A binder for this site on a Streptomyces STAS domain-containing protein has to grip a mostly helical surface of mixed character. Greasy side chains lie among small polar residues and a few charges, while glycines leave stretches of backbone exposed. The problem is to cover the nonpolar parts without crowding the surface or burying polar groups that have no partner.

The target sequence: MSDAPQYKATSGTDGVEVTVATGSTTITTRTDRGSAVVTVVGDLDVYTAFAFRMRLTALAAAVDGDVVCDLTAVTVFDSTSIGVLVGAFKATCARSQRRRLRVVACGDAVRKSLRVTGLDHVMPVHETLTAALAASASAPTPVKDTSP

The starting design, a 75-residue minibinder: SRDEREAKELIKEVRKLLKAKLPPTERDVNRIFGAIERAAKMMLKLAEEGSEESERLIKIFRKLFRKLIKKFMKQ

The predicted pose of the binder on its target:
């Protein structure tokens, strides 16, 4: 890895967009109407998994709404990628088990992997980011630590 | 194959974990999610092999995976 991570913030009062570049992969995190949104352009491999995991865990802790992982620009999806999503699911549900980890994917690589593992039964899969955000916005805000 | 042999060992480990008493502690939650991750990774490896034994093991893992998730969601 020859370059330092590239930081670009587009500020707003509620949603800071942060982009980290690692090699040819970029990871962008932001909030949207109370939901966390993480977008990956490039591959989720062993070199990018640490950055993704760190960003995703911090973002999941910072919001009370759903977490949306936009993987539409991911073409290579391997077992390391699965590990990152499982970690994201754990982080999302640790605060409230009513929260959902939503995945946006339209390519066969991501969708096939989720189907084989059965993860698509615990993380809703949407074809577009717009659909995922609409579903997240219609869900009731989770009640923190007050309901079993 | 080596993956099929490892899958059988992981199945034994997961079954032991499913017998653990409830409610799960934070350590138990970490072990449950570790097992979920390892099972999912193993299912992807087995799917690449495509043999009848691999497909049989994937079906076993999918059942155990759902039980692991259910165990976590009870905390």
């Amino acid at each position: 890895m020859s370059d330092a991570p590239q930081y670009k913030a587009t500020s707003g009062t509620d949603g800071v967009e942060v982009t980290v570049a690692t090699g040819s992969t970029t990871i962008t995190t932001r909030t949207d109407r109370g939901s966390a949104v993480v977008t990956v352009v490039g591959d989720l491999d062993v070199y990018t998994a640490f950055a993704f995991r760190m960003r995703l865990t911090a973002l999941a802790a910072a919001v009370d709404g759903d977490v949306v992982c936009d993987l539409t620009a991911v073409t290579v999806f391997d077992s390391t990628s699965i590990g990152v999503l499982v970690g994201a699911f754990k982080a999302t549900c640790a605060r409230s088990q009513r929260r959902r980890l939503r995945v946006v994917a339209c390519g066969d690589a991501v969708r096939k992997s989720l189907r084989v593992t059965g993860l698509d039964h615990v993380m809703p899969v949407h074809e577009t980011l717009t659909a995922a955000l609409a579903a997240s916005a219609s869900a009731p805000t989770p009640v923190k630590d007050t309901s079993p | 194959s080596r993956d099929e042999r490892e899958a059988k060992e992981l199945i034994k480990e997961v079954r032991k974990l499913l017998k653990a008493k409830l409610p799960p502690t934070e350590r138990d939650v970490n072990r449950i999610f570790g097992a979920i991750e390892r099972a999912a990774k193993m299912m992807l490896k087995l799917a690449e092999e495509g043999s009848e034994e691999s497909e049989r093991l994937i079906k076993i893992f999918r059942k155990l995976f759902r039980k692991l998730i259910k165990k976590f969601m009870k905390q």

All structures and outcomes here are a structural model's predictions, plausible but untested by experiment. Target residues are always identified as such; all other residues, and all substitutions, belong to the binder.

At the start, the binder's helix 2 ran from Phe33, against target Phe89 and Lys90, to Leu44, against target Ile82, Val116 and their neighbors. Helix 3 lay alongside, with Arg62 hydrogen-bonded to the target backbone and Ile69 against target Phe89 and Val122.

## Round 1: four positions in helix 3

The variant with R62M, F65W, I69V and K74M was compared with the starting design, and its predicted binding was judged worse. Arg62 had hydrogen-bonded to the backbone of target Arg115 and Val116, whereas methionine, with no side-chain donor, merely rested on target Gly118. Trp65 lost target Leu119, and the shorter Val69 lost target Phe89. Position 74 stayed peripheral. Any of these losses could have mattered, and the starting design was kept.

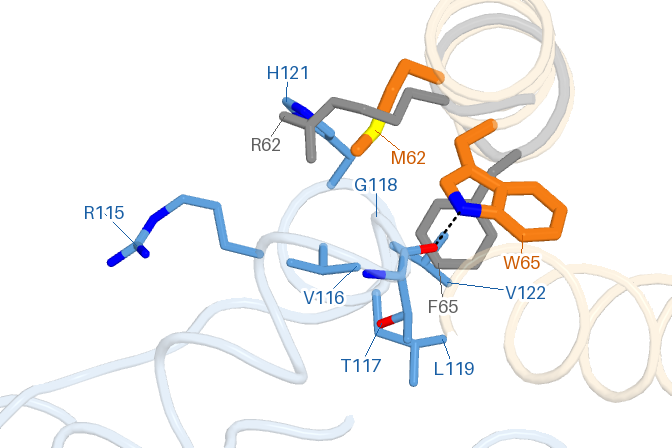
R62M and F65W near target Arg115, Val116, Gly118 and Leu119, with old side chains in gray, new ones in orange and target residues in blue. Dashes in these pictures mark polar contacts in a single prediction; the description keeps to bonds found in a majority of the models.

## Round 2: position 43

With M43L, in helix 2, the modelled interaction was weakened. Leucine touched target Thr117 just as methionine had, while contact with target Cys93 passed from Phe72 to Met73. Branched leucine may fit less comfortably than flexible methionine, but the contacts offered no clear explanation.

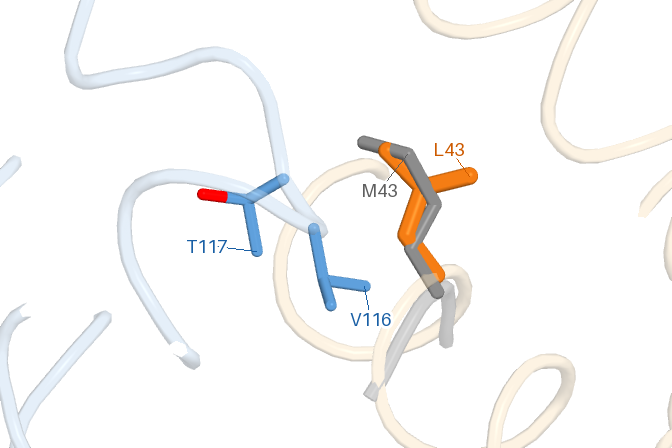
M43L beside target Val116 and Thr117.

## Round 3: positions 43, 58, 62 and 65

For M43K, I58T, R62L and F65Y together, we'd expect much weaker binding than for the starting design. Lys43 and Tyr65 each gained a hydrogen bond to the backbone of target Thr117, and Thr58 gave up only a faint contact. Leu62 lay against target His121, without arginine's backbone bonds. New hydrogen bonds need not be a net gain, since polar groups must shed water to form them.

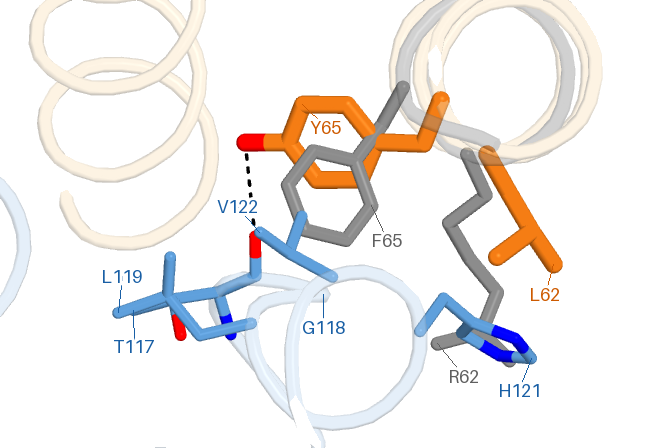
F65Y and R62L near target Thr117, Gly118, His121 and Val122.

## Round 4: position 65

The F65A variant was predicted to bind better than the starting design. The helix 3 phenylalanine had leaned on target Gly118 and Leu119; alanine made no lasting contact, and Met73 picked up target Cys93. Perhaps the ring fitted awkwardly in this particular pose, and removing it let the helix settle. This became the best design so far.

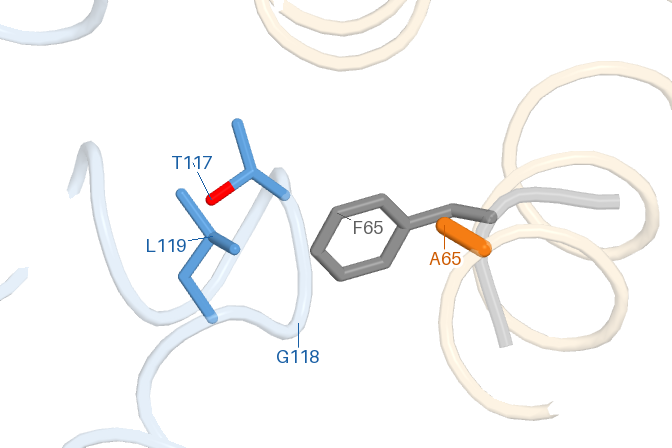
F65A opposite target Thr117, Gly118 and Leu119.

## Round 5: positions 66 and 75

With R66Y and Q75L, the computed interaction was strengthened. Arg66, in helix 3, had hydrogen-bonded to target His121; tyrosine gave up that bond but lay across both target His121 and Val122. At the C-terminus, a glutamine that grazed target Gln97 became a leucine against target Phe89. Both plausibly covered more nonpolar surface, though neither was tested alone. Both were carried forward.

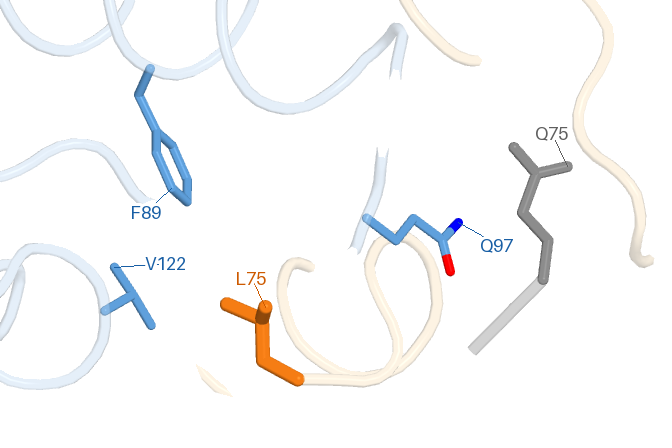
Q75L near target Phe89, Gln97 and Val122.

## Round 6: positions 29, 33, 63 and 71

For V29R, F33G, K63P and K71R, we'd expect weaker binding than for the best design so far. Arg29 reached the backbone of target Cys93 and Ala94, and Glu37 gained salt bridges to target Arg53 and Lys90. However, Gly33 had no ring to cover target Phe89 and Lys90. Positions 63 and 71 stayed clear of the target, but proline, like glycine, tends to destabilize a helix. Lost packing and poorer helices may have outweighed the polar gains.

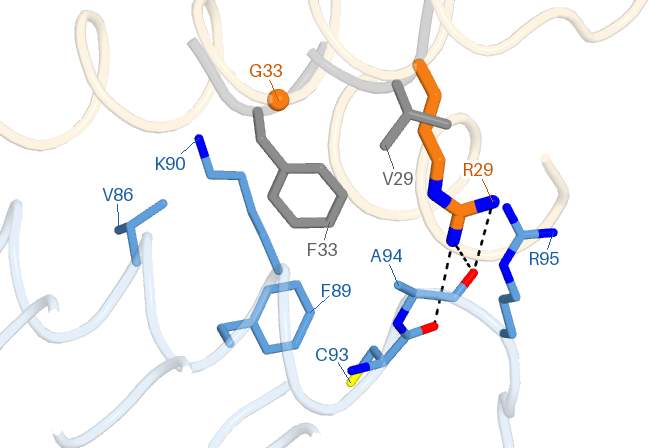
V29R and F33G near target Phe89, Lys90, Cys93 and Ala94.

## Round 7: positions 66 and 73 to 75

Set against the best design so far, Y66I, M73L, K74Y and L75I gave worse predicted binding. Ile66 kept target His121 but lost target Val122, Leu73 left target Cys93, and Ile75 left target Phe89. Tyr74 only skimmed the surface. These side chains were all largely hydrophobic, which suggests that reach and shape mattered as well as greasiness.

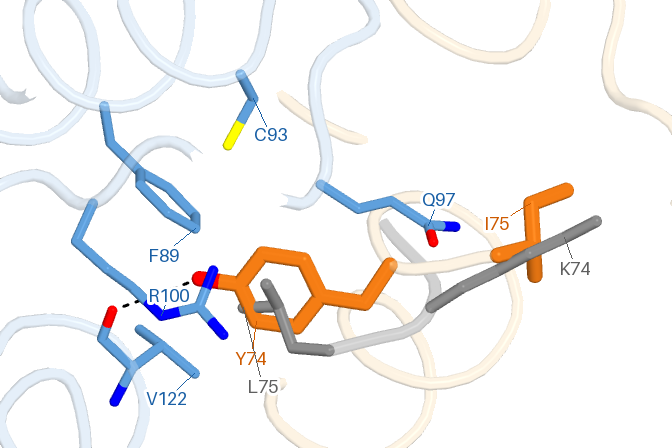
K74Y and L75I near target Phe89, Gln97, Arg100 and Val122.

## Round 8: positions 33, 44, 69 and 75

With F33L, L44E, I69M and L75V, the modelled interaction was greatly weakened, and the binder could not be placed reliably. Positions 33, 69 and 75 had all touched target Phe89. Leu44 had nestled among target Ile82, Ser113, Val116 and Thr117, where a carboxylate would probably be costly to bury. That makes L44E a natural suspect, though not an isolated cause.

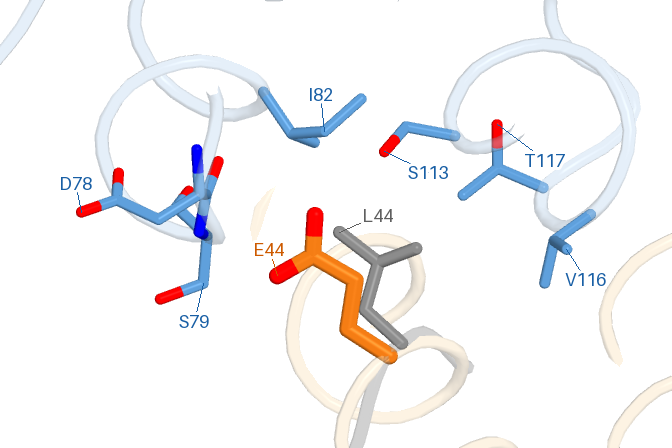
L44E, laid onto the earlier pose, near target Ile82, Ser113, Val116 and Thr117.

## Round 9: position 62

For R62Y, we'd expect binding far weaker than that of the best design so far. Arg62 had hydrogen-bonded to the backbone of target Val116 while lying along target Thr117 and Gly118; with tyrosine, no dependable pose emerged. A flexible, positive side chain suits the exposed carbonyls at a helix end, and a rigid ring probably could not do the same job.

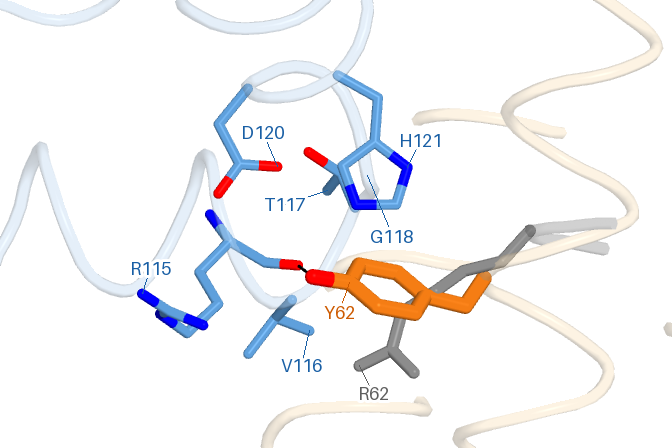
R62Y near target Arg115, Val116, Thr117 and Gly118.

## Round 10: positions 33 and 74

The F33E and K74P variant was judged far worse in predicted binding, and its position on the target was uncertain. Glutamate put a charge where Phe33 had covered target Phe89 and Lys90. Lys74 had only brushed target Gln97, but proline could have distorted the end of helix 3, so the two effects could not be separated.

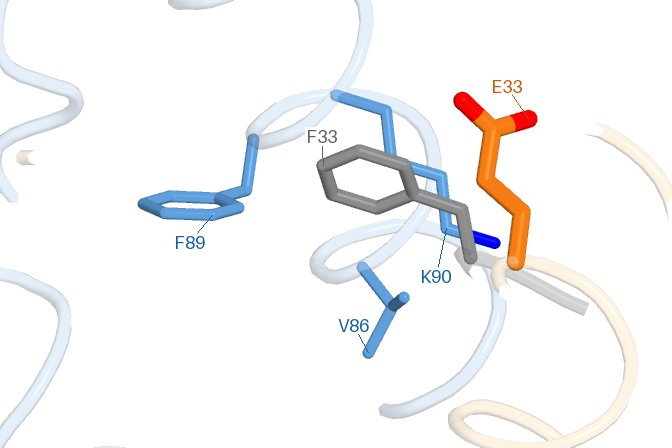
F33E near target Val86, Phe89 and Lys90.

## Round 11: position 72

In the F72A variant, the computed interaction was weakened. Phe72, late in helix 3, had made a backbone hydrogen bond to target Gln97, and Met73 now took that over. Ala72 had no persistent contact, while Tyr66 lost target His121 and Met73 lost target Cys93. The ring may therefore have helped to position its helix.

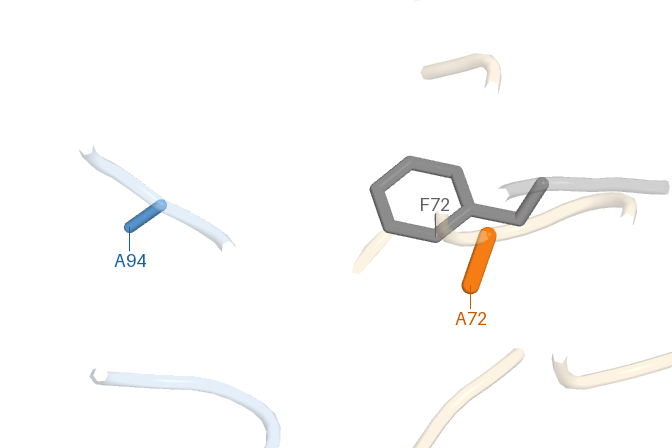
F72A near target Ala94.

## Round 12: positions 37, 41, 65 and 75

For E37V, K41R, A65F and L75M, we'd expect stronger binding than for the best design so far. The binder settled into a different position. Glu37 had touched target Gly83 and Val86, whereas Val37 met target Ser79, which position 41 also continued to touch. Met75 only grazed target Lys90, and Phe33 moved from target Phe89 and Lys90 to target Gly83.

The restored Phe65 now lay against target Ile82, Thr117 and Leu119. A ring that was better removed in round 4 seemed to have found a more enclosed, nonpolar seat, although its contribution was not isolated. All four substitutions were carried forward.

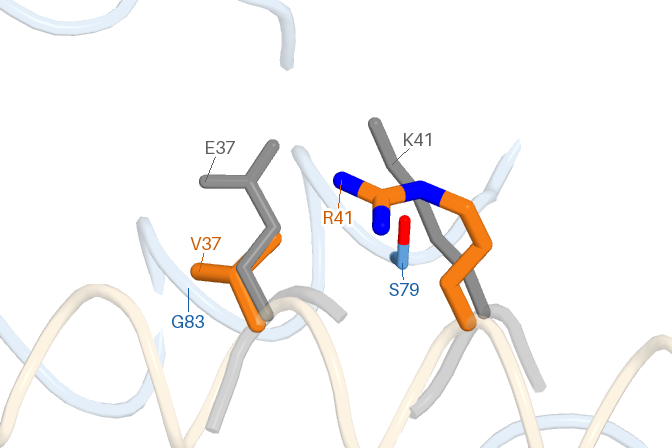
E37V and K41R near target Ser79 and Gly83.

## Round 13: positions 36, 40, 65 and 66

The I36L, A40R, F65L and Y66F variant was rated far below the best design so far in predicted binding, with no trustworthy pose. Ile36 had touched target Val86, Tyr66 target Val122, and Phe65 its new nonpolar seat. Ala40 had sat close against target Ser79 and Ile82, probably leaving little room for a long, charged arginine, though the other changes may also have contributed.

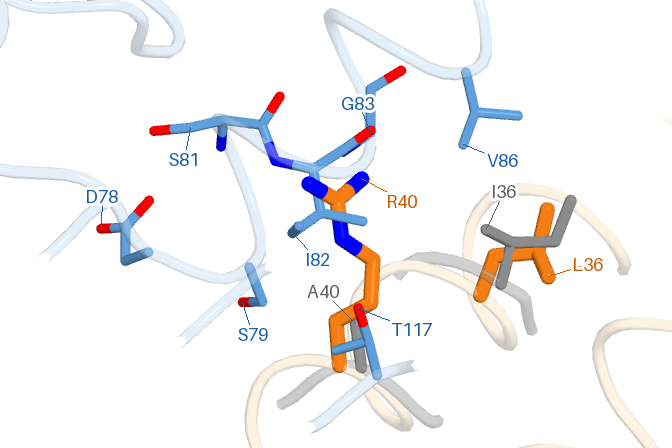
A40R and I36L, laid onto the earlier pose, near target Ser79, Ile82 and Val86.

## Round 14: positions 47, 61, 67 and 71

With A47D, F61I, K67R and K71R, the modelled interaction was greatly weakened. Of these, only Ala47 had touched the target, at its Val116, and aspartate lost that contact. The binder moved, with Glu26 gaining a salt bridge to target Arg53 while Phe33, Ile36 and Val37 lost their partners. A charge beside a nonpolar patch could explain this, as could F61I altering the binder's own packing.

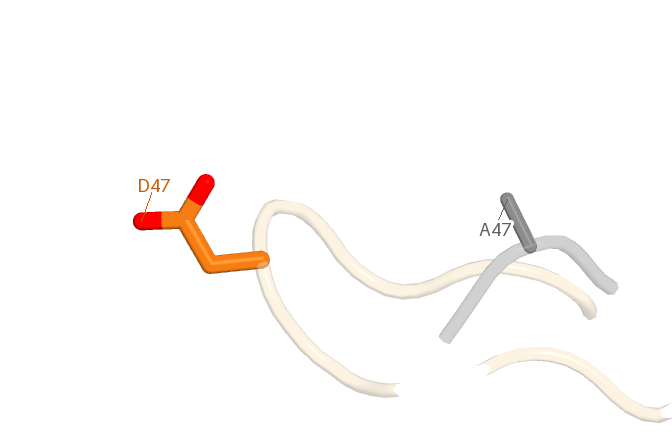
A47D, with no target residue close enough to be drawn.

## Round 15: positions 37 and 62

For V37M and R62W, we'd expect much weaker binding than for the best design so far. Met37 touched target Gly83 in place of target Ser79. Trp62 kept a hydrogen bond to the backbone of target Val116 but lost target Thr117, and Phe65 lost target Ile82. As in round 9, a ring may have been a poor stand-in for arginine's charge and flexibility, though V37M could share the responsibility.

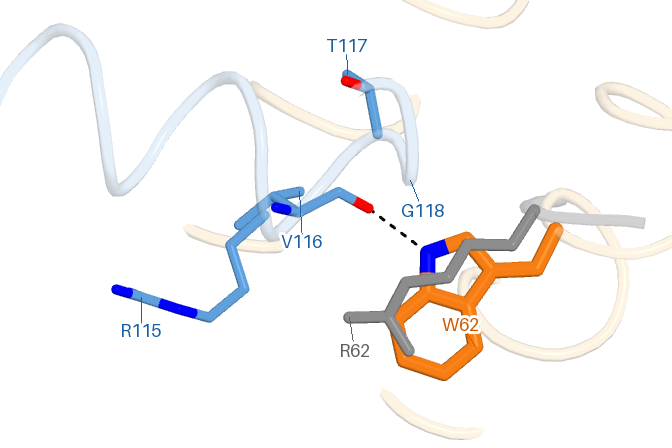
R62W near target Arg115, Val116, Thr117 and Gly118.

## Round 16: position 37

The V37E variant was judged about equivalent in predicted binding, and valine was kept. Val37 had rested on target Ser79, while glutamate only brushed target Ser79, Thr80 and Gly83, probably leaving its charge in water. This reversal suggests that E37V was not the main source of the gain in round 12.

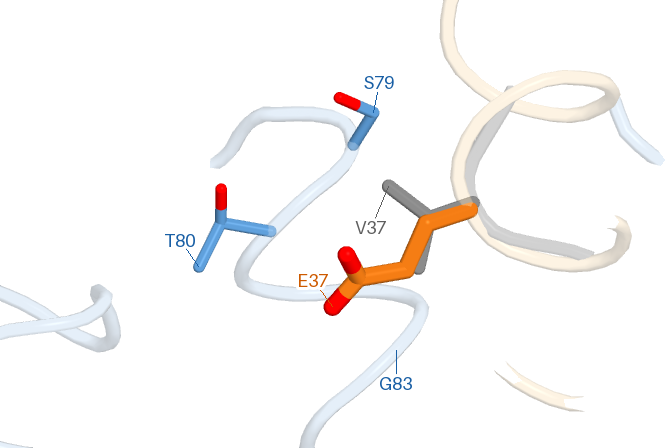
V37E near target Ser79, Thr80 and Gly83.

## Round 17: positions 33, 36, 43 and 72

With F33N, I36T, M43D and F72L, the computed interaction was greatly weakened, and no reliable placement was found. Polar side chains replaced the nonpolar ones that had covered target Gly83, Val86 and Thr117. Position 72 also lost the ring that, in this pose, had lain against target Val86 and Lys90. Much of the hydrophobic face was probably lost at once.

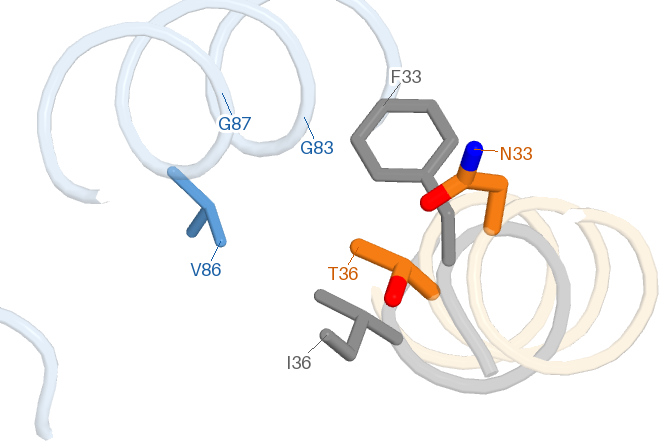
F33N and I36T, laid onto the earlier pose, near target Gly83, Val86 and Gly87.

## Round 18: position 75

For M75G, we'd expect binding on par with that of the best design so far. Methionine and glycine alike made only glancing contact with target Lys90, so this terminal side chain apparently added little in the new pose. Methionine was kept.

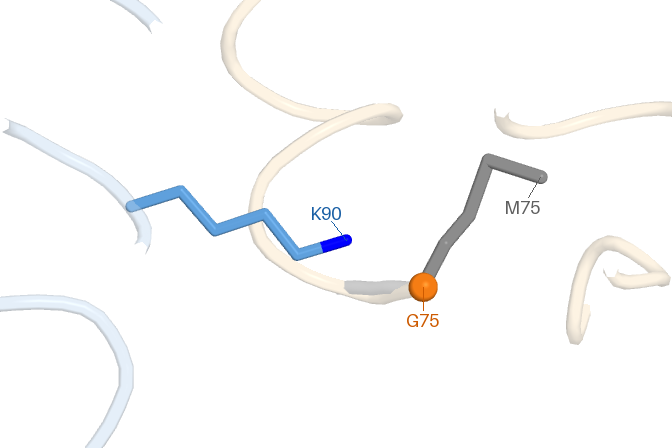
M75G beside target Lys90.

## What this target wants

The best design overall came from round 12, with a confidently modelled interface and predicted binding far better than at the start. It differed from the starting design by E37V, K41R, R66Y and Q75M.

Its sequence: SRDEREAKELIKEVRKLLKAKLPPTERDVNRIFGAIVRAARMMLKLAEEGSEESERLIKIFRKLFYKLIKKFMKM

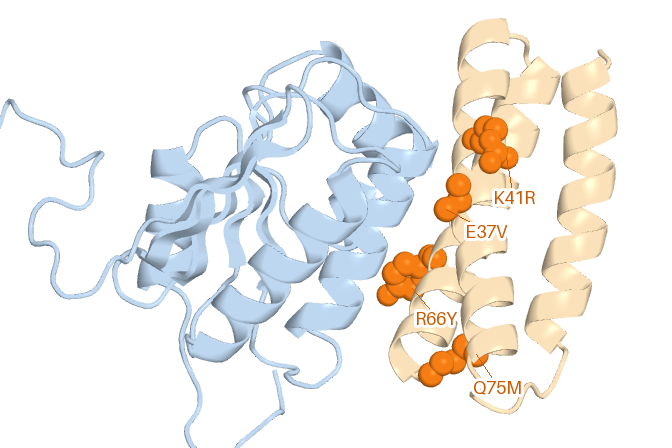
The final complex, with the target in pale blue, the binder in pale orange and side chains that differ from the start as orange spheres.

The predictions favor a largely nonpolar face built from two helices. On helix 2, that means Phe33 over target Gly83, Ile36 on target Val86, Met43 on target Thr117 and Leu44 against target Val116 and Thr117, with small alanines at 40 and 47. On helix 3, it means Tyr66 and Ile69 over target Val122, Phe72 against target Val86 and Lys90, and Met73 reaching target Phe89 and Cys93. Phe65 appears to suit a pose that seats it against target Ile82 and Leu119. The key polar residue is Arg62, bonded to the backbone of target Val116.

Single substitutions support Met43, Arg62 and Phe72 most directly, and suggest tolerance at 37 and 75; the other preferences are inferred from contacts and combined changes. The predictions disfavor replacing Arg62, putting charges at 33, 40, 43, 44 or 47, introducing proline into helix 3, and trading well-fitted nonpolar contacts for extra hydrogen bonds or salt bridges.